The target was a GAF domain-containing protein from Betaproteobacteria.

Target sequence: MVNDEQRRLEKLYALGLLDSAPEDFFDTITRVASTILDTPISLISLVDEHRQWFKSKHGVEVSETARDISFCTHAVESGEQLIVENALTDERFARNPLVLNAPNIRFYAGIPIKSLEGYALGTLCVIDEKPKKPTEKELAG

Starting minibinder sequence: SNKKELAFMIFQYLAILVNMYPAITAALKKTNSKEERKKLKELEKEPEEEAKILEKIAKELKQ

Predicted complex (target, then binder):
Amino acid sequence: MVNDEQRRLEKLYALGLLDSAPEDFFDTITRVASTILDTPISLISLVDEHRQWFKSKHGVEVSETARDISFCTHAVESGEQLIVENALTDERFARNPLVLNAPNIRFYAGIPIKSLEGYALGTLCVIDEKPKKPTEKELAG
Amino acid sequence: SNKKELAFMIFQYLAILVNMYPAITAALKKTNSKEERKKLKELEKEPEEEAKILEKIAKELKQ
């Protein structure tokens, strides 16, 4: 039987976005996200089998990282938004190479990008080297 | 504060705009009609235009 991960990857590949050229739409989105949440970094990250690849990157120069060190993979696996107010105090991330070394992630907020069938393909996210509370209340939804 | 909550709501809305892309892409792959393809390409412009409006709003909120 094809497992859920194989079906998720099929939907991701069907987008035709992996390794494609930058597009103004996605770059506008990350630029706006960085501006409104006042973070130095925003990404549209797609989670491939072994890597996360950035369809849009604001504030970083690399185009991808290994999947196993990504914050985005946690949002993809849960299918829910992920908010990490301070990665140093989060057991999932406190020893993560991206927390211990540059870019020294402390704050991460990511919202899944989903196929029509509900498979999480990646995230729109914002990242800061400083801890942050994006709202004073928990989630609106 | 109201400004923090509005900013997070806009962030959530930006994600909705990105999520429209898989639906439009799937529809484009299914159609062989030049007429339908043209309409779907026009539909792609709506989230692009909204993202530009939100960029304008974001700059005003930062002032």
């Amino acid at each position: 039987m094809v497992n859920d991960e194989q079906r998720r990857l099929e939907k991701l590949y069907a987008l035709g976005l992996l390794d494609s050229a930058p597009e103004d739409f996605f770059d506008t989105i990350t630029r706006v996200a960085s501006t409104i949440l006042d973070t130095p970094i925003s990404l549209i990250s797609l989670v491939d089998e072994h890597r996360q690849w950035f369809k849009s990157k604001h504030g970083v120069e690399v185009s991808e990282t290994a999947r196993d060190i990504s914050f985005c993979t946690h949002a993809v696996e849960s299918g829910e938004q992920l908010i990490v107010e301070n990665a140093l105090t989060d057991e999932r991330f406190a020893r993560n190479p991206l927390v211990l070394n540059a870019p020294n992630i402390r704050f991460y907020a990511g919202i899944p990008i989903k196929s029509l069938e509900g498979y999480a393909l990646g995230t729109l996210c914002v990242i800061d080297e400083k801890p942050k509370k994006p709202t004073e209340k928990e989630l609106a939804g | 504060s109201n400004k923090k909550e509005l900013a997070f709501m806009i962030f959530q809305y930006l994600a909705i705009l990105v999520n429209m892309y898989p639906a439009i892409t799937a529809a484009l792959k299914k159609t062989n009609s030049k007429e339908e393809r043209k309409k779907l390409k026009e539909l792609e412009k709506e989230p692009e235009e909204e993202a530009k409006i939100l960029e304008k709003i974001a700059k005003e909120l930062k002032q």

All structures and effects on binding were predicted by a computer model, not measured.

Round 1 tested A51Q in the binder's second helix, where the alanine lay against target F25 and T28. Predicted affinity decreased sharply, and the starting design was kept. The model could no longer place the binder with confidence, so there were no new contacts to interpret. Glutamine probably needed more room than this close approach allowed.

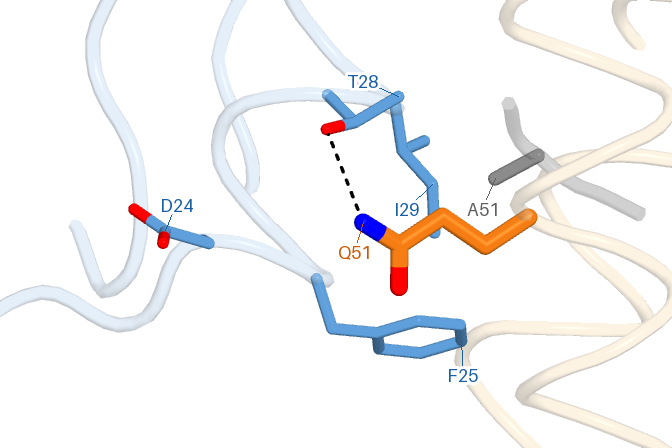
Binder substitution A51Q, with the old side chain in gray, the new one in orange, and target D24, F25, T28 and I29 in blue. Each close-up shows one of several predicted models, with close polar atoms joined by dashes; only those that persist from model to model count as bonds in the text.

Round 2 made F8N in the first helix, removing a ring that touched target I83, P134 and T135. Predicted affinity was essentially unchanged, and the substitution was not retained. The asparagine only grazed target L37 and T135. Binder K4 lost its hydrogen bond to the backbone of target K133, while binder Q12 gained one to target Q81. Despite its contacts, the ring seemed dispensable.

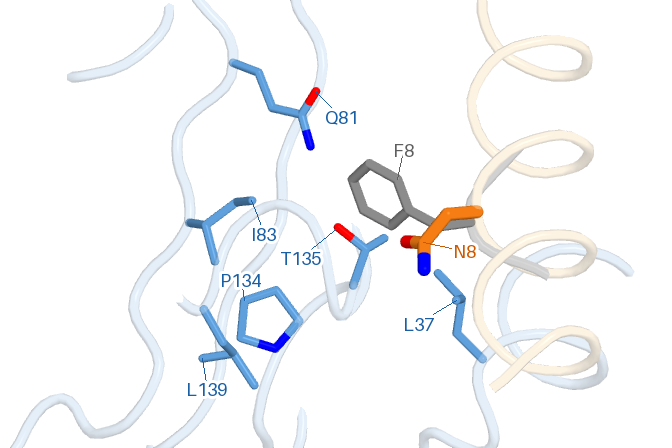
F8N in the binder, with target L37, Q81, I83, P134 and T135.

In round 3, L14W replaced a first-helix leucine that nestled against target I29, V32 and A33. By the model, this variant was far less likely to bind, and it was dropped. No reliable bound arrangement emerged. Although tryptophan is hydrophobic, its rigid double ring was probably too large for the space against this target helix.

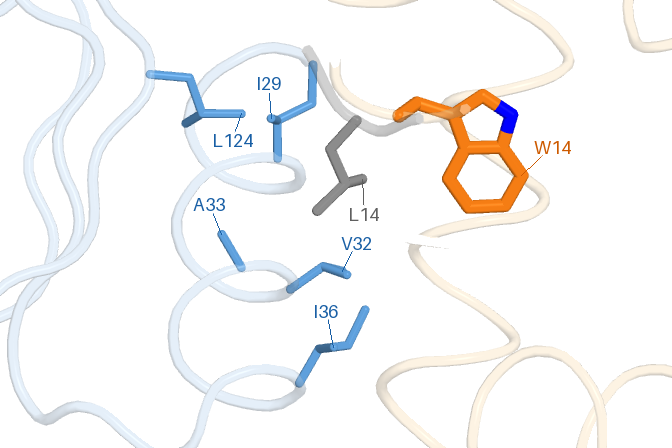
Binder L14W among target I29, V32, A33, I36 and L124.

Round 4, L17V, shortened a first-helix side chain that contacted target F25 and I29. Predicted affinity was lower, so leucine stayed. Valine still reached target F25 but not I29. Elsewhere, binder A58 lost contact with target T35, although binder Q12 gained the hydrogen bond to target Q81. Leucine's extra reach likely helped cover this hydrophobic patch.

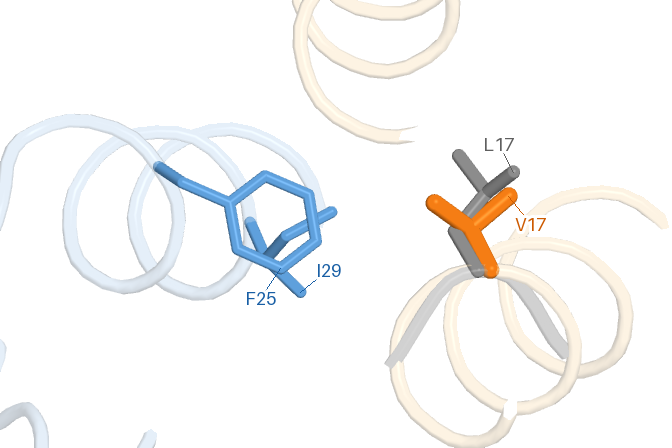
The binder's L17V site beside target F25 and I29.

Round 5 introduced A15R at a first-helix alanine that rested on target I111. The predicted effect was strongly negative, and the variant was discarded. Arginine kept that contact, but binder F11 lost target A109 and C125, and binder F8 traded target I83 for L37. A long, charged side chain may have suited this nonpolar surface poorly and disturbed the packing nearby.

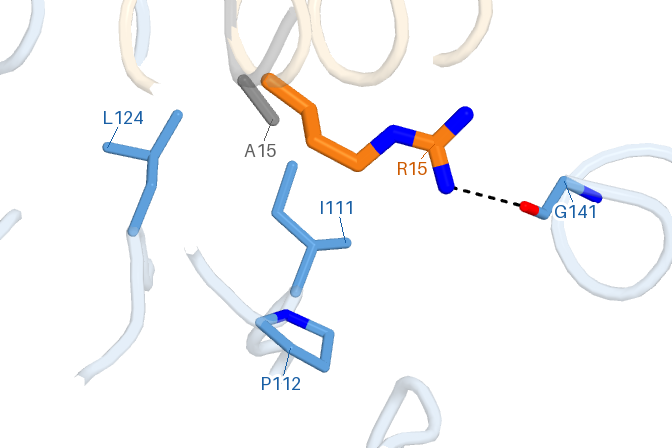
A15R in the binder, shown with target I111, P112 and L124.

Round 6 tried K62R near the end of the second helix, where the lysine touched target T35. Predicted affinity hardly moved, and lysine was retained. Arginine contacted target T35, I36 and D38 and formed a salt bridge with D38, while binder K4 formed another with target E136. Exposed charge pairs compete with water, which may explain why the added interactions brought no clear benefit.

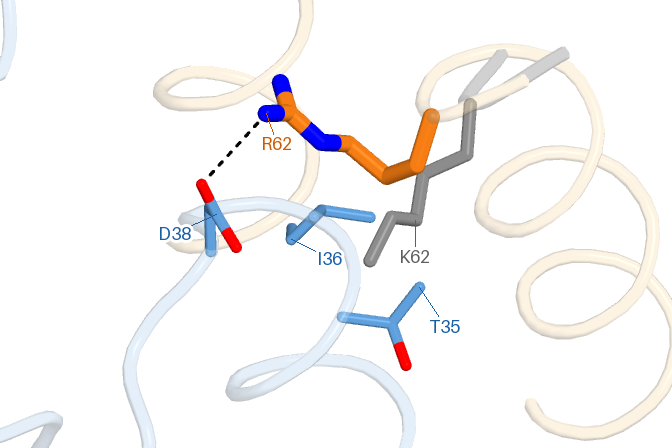
Binder K62R alongside target T35, I36 and D38.

In round 7, S1N changed the binder's first residue, a loop serine with no consistent target contact. The predicted effect was neutral, and the substitution was left out. Asparagine brushed target E136, which binder K4 now contacted too, while binder L17 lost target F25. A polar exchange at a presumably mobile chain end had little apparent influence.

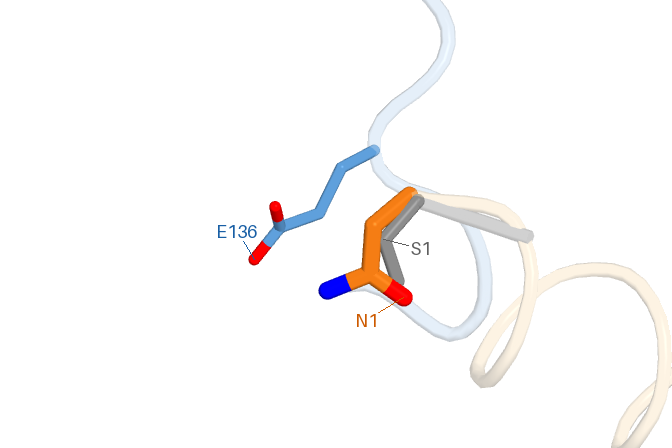
The binder's S1N site and target E136.

Round 8 made A58N in the second helix, at an alanine that sat against target T35. This was predicted to diminish binding greatly, and it was not kept. Asparagine made only glancing contact with target T35 and I36, although binder V18 gained target F26. The larger, polar amide probably could not settle where a methyl group had fitted.

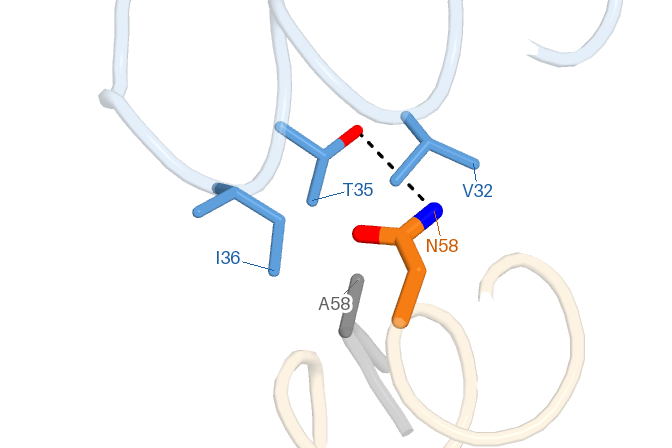
Binder A58N with target V32, T35 and I36.

Round 9, A7G, removed a first-helix methyl group that touched target I36. The variant was about as likely to bind, by the model, and alanine remained. Glycine skimmed target I36 and L37, with no contacts changed elsewhere. That methyl group apparently contributed little.

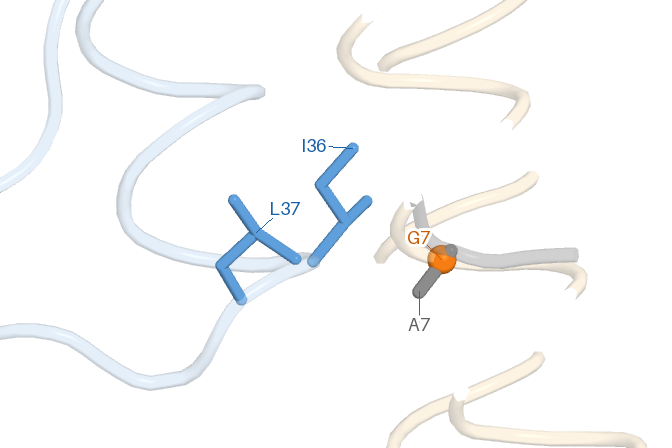
A7G in the binder, next to target I36 and L37.

Round 10 applied the same exchange in the second helix, A58G, at the alanine that met target T35. Predicted affinity decreased, and the variant was set aside. Glycine scarcely reached target T35 and I36. Binder E55 lost target T28, and the hydrogen bond from binder K4 to target K133 gave way to one from binder Q12 to target Q81. Together with A58N, this suggested that alanine was small enough to fit yet offered packing and helix stability that glycine lacked.

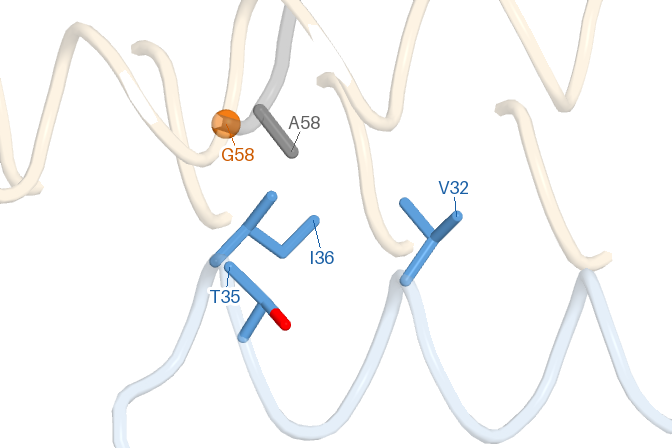
Binder A58G opposite target V32, T35 and I36.

In round 11, V18H replaced a first-helix valine in contact with target I29 and I113. Predicted affinity was much lower, so valine stayed. The model found no dependable placement for the binder. A plausible cause was that histidine's larger, polar ring could neither fit nor satisfy its hydrogen bonds between the target's isoleucines.

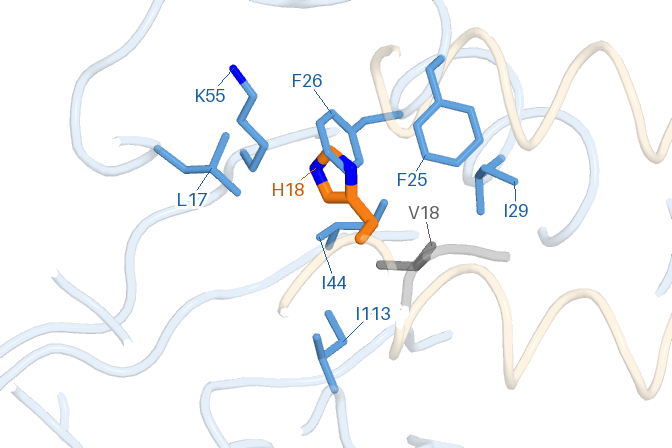
Binder V18H, laid onto the earlier design's pose, with target F25, F26, I29, I44 and I113.

Round 12 tested A15E, again at the alanine touching target I111. It was predicted to diminish binding, though less severely than A15R, and was dropped. Glutamate retained the contact, binder V18 shifted from target I29 to F26, and binder E5 gained a salt bridge with target K137. Since both charges had fared poorly, the likely problem was placing any charge against this hydrophobic strand.

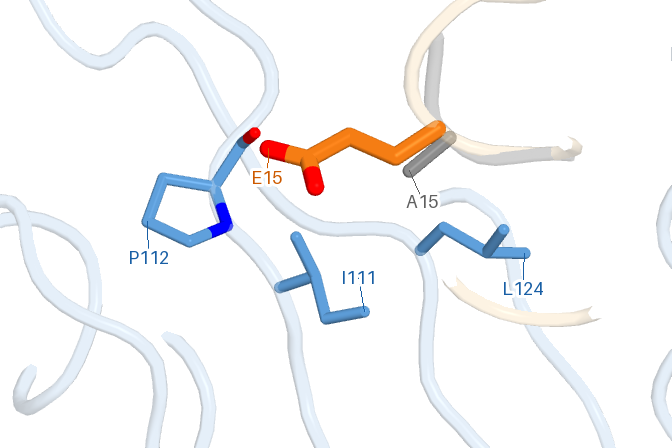
The binder's A15E site with target I111, P112 and L124.

Round 13 introduced T25Y farther along the first helix, where threonine contacted target L15. Predicted affinity stayed about level, and the substitution was not adopted. Tyrosine covered target L15 and L17, but binder A23 lost target L116. The gain and the loss may have offset each other.

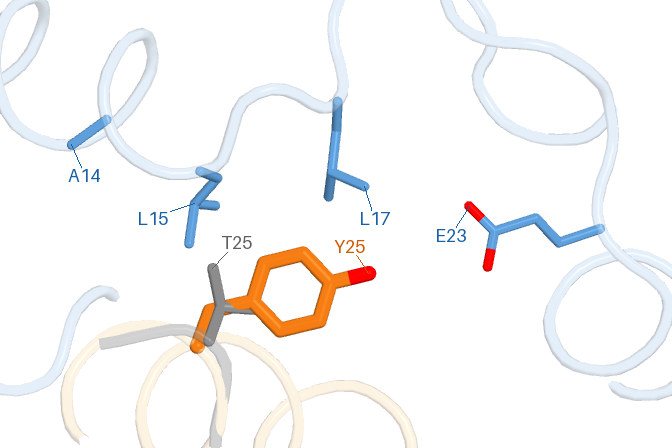
Binder T25Y near target A14, L15, L17 and E23.

Round 14, E5Q, neutralized a first-helix glutamate that only grazed target K137. There was no appreciable predicted effect, so glutamate was kept. Glutamine made similarly faint contact with target T135. The charge at this peripheral position seemed unimportant.

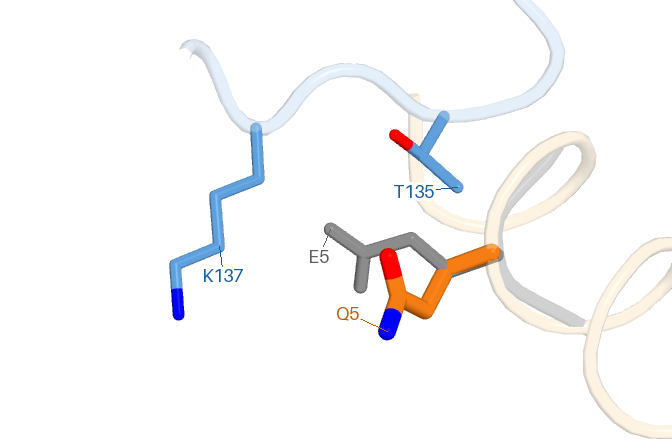
E5Q in the binder, with target T135 and K137.

In round 15, K52H replaced a second-helix lysine in marginal contact with target T28. Predicted affinity was much the same, leaving the starting sequence as the best design so far. Histidine touched that threonine just as lightly, so neither side chain appeared to do much at the interface.

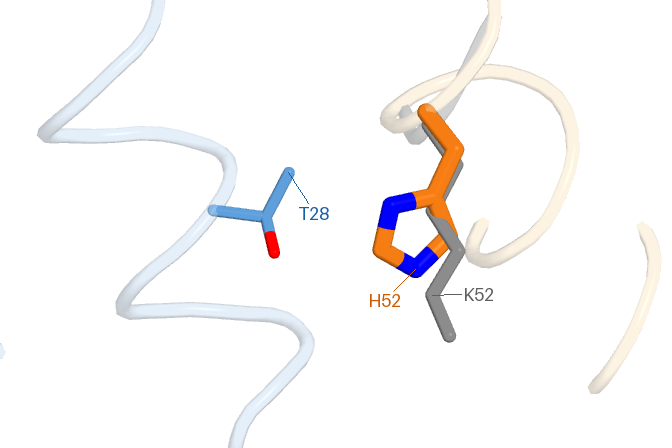
Binder K52H beside target T28.

Round 16 made L14N at the leucine that lay against target I29, V32 and A33. Predicted affinity fell steeply, and leucine was retained. The model was again unsure where the binder sat. Asparagine is close to leucine in size, so its polarity was the likelier problem. Read alongside L14W, the result suggested that the site needed both hydrophobic character and moderate bulk.

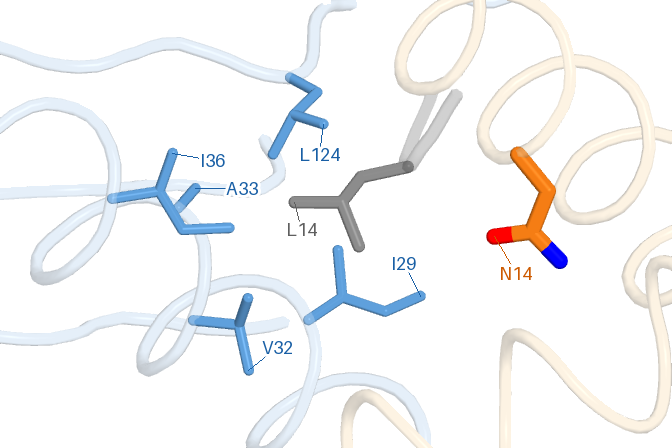
The binder's L14N site among target I29, V32, A33, I36 and L124.

Round 17, E44K, reversed the charge of a second-helix residue that had no persistent target contact. Predicted affinity increased, and this variant became the best design so far. Lysine made no persistent contact either. Elsewhere, binder Q12 gained the hydrogen bond to target Q81, binder V18 reached target I44, and binder P22 reached target L17, while binder L17 lost target F25. The contacts did not clearly explain the gain, which may have arisen indirectly through electrostatics or a small shift of the helices.

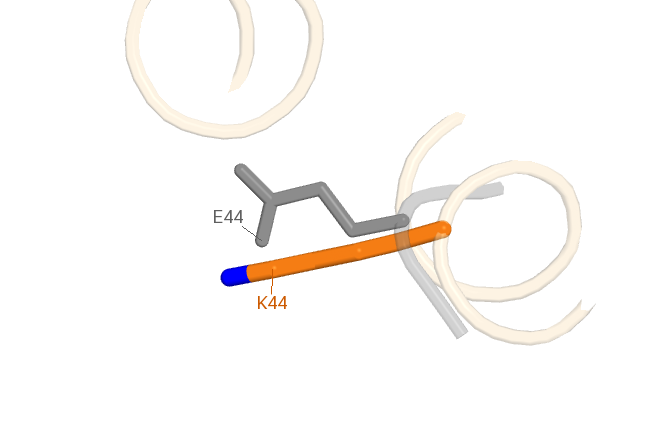
Binder E44K, with no target residue close enough to be drawn.

Round 18 added A15I to the E44K design, in which the alanine touched target I111 and L124. The substitution was predicted to boost binding, and it was carried forward with E44K. Isoleucine extended along target I111, P112 and I113. Binder F8, L14 and L17 gained contact with target T135, L124 and F25, respectively, while binder N19 lost target I113. The site evidently had room for more than alanine, and a branched hydrocarbon could probably cover the strand without the cost of burying arginine's or glutamate's charge.

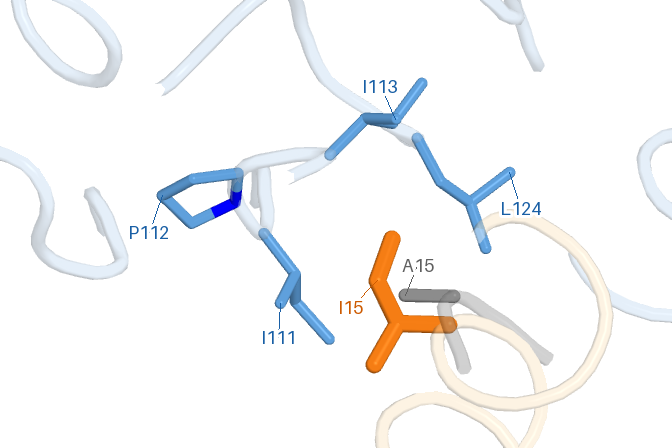
A15I in the binder, with target I111, P112, I113 and L124.

Round 19 tested F8W on the A15I+E44K design, where the phenylalanine contacted target I83, P134 and T135. Predicted affinity was about equal to that of the best design so far, so phenylalanine stayed. Tryptophan kept target P134 but exchanged the other partners for target L37, F107, A109 and E138. As with F8N, different contacts gave a similar result, suggesting a tolerant position.

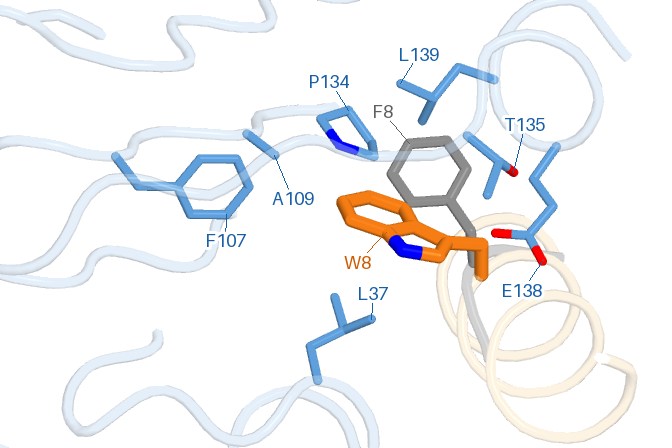
Binder F8W with target L37, F107, A109, P134, T135 and E138.

The best design overall was A15I+E44K, which had a confidently modelled interface and far higher predicted affinity than the starting design.

Final sequence: SNKKELAFMIFQYLIILVNMYPAITAALKKTNSKEERKKLKELKKEPEEEAKILEKIAKELKQ

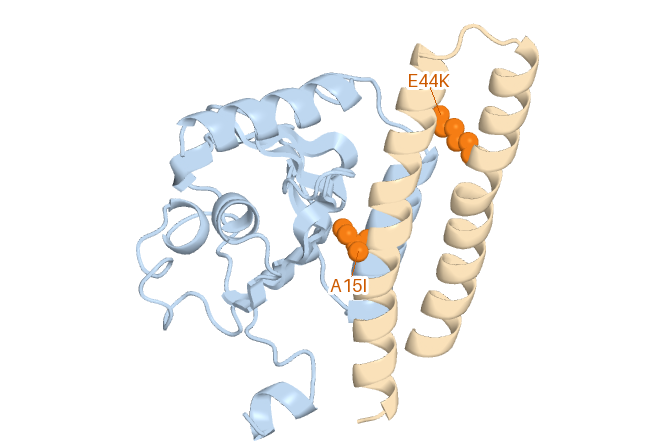
The whole final complex, with the target in pale blue, the binder in pale orange, and the side chains changed by A15I+E44K as orange spheres.

Against this target, the predictions favored a closely fitted hydrophobic face on the binder's first helix. Binder position 14 did best with leucine against target I29, V32, A33 and L124, and position 15 with isoleucine along target I111, P112 and I113. Binder position 17 favored leucine's reach toward target F25 and I29, and position 18 a compact, nonpolar valine between target I29 and I113. Binder F11 packed extensively into the same hydrophobic surface, although no substitution tested its importance.

On the second helix, the predictions favored alanine at binder position 51, facing target F25 and T28, and at binder position 58, facing target T35 and I36. They also preferred lysine to glutamate at binder position 44, away from direct contact. Polar links surrounded the core, including binder Q12 to target Q81, binder N19 to the backbone of target K114, and binder E55 and K62 to target R31 and D38, respectively. The substitutions tried at binder positions 1, 5, 7, 8, 25, 52 and 62 made little predicted difference, even when they added contacts.

By the model, the choices to avoid in the binder were charge at position 15, polar or oversized side chains at 14 and 18, a shorter side chain at 17, larger polar residues at 51 and 58, and glycine at 58.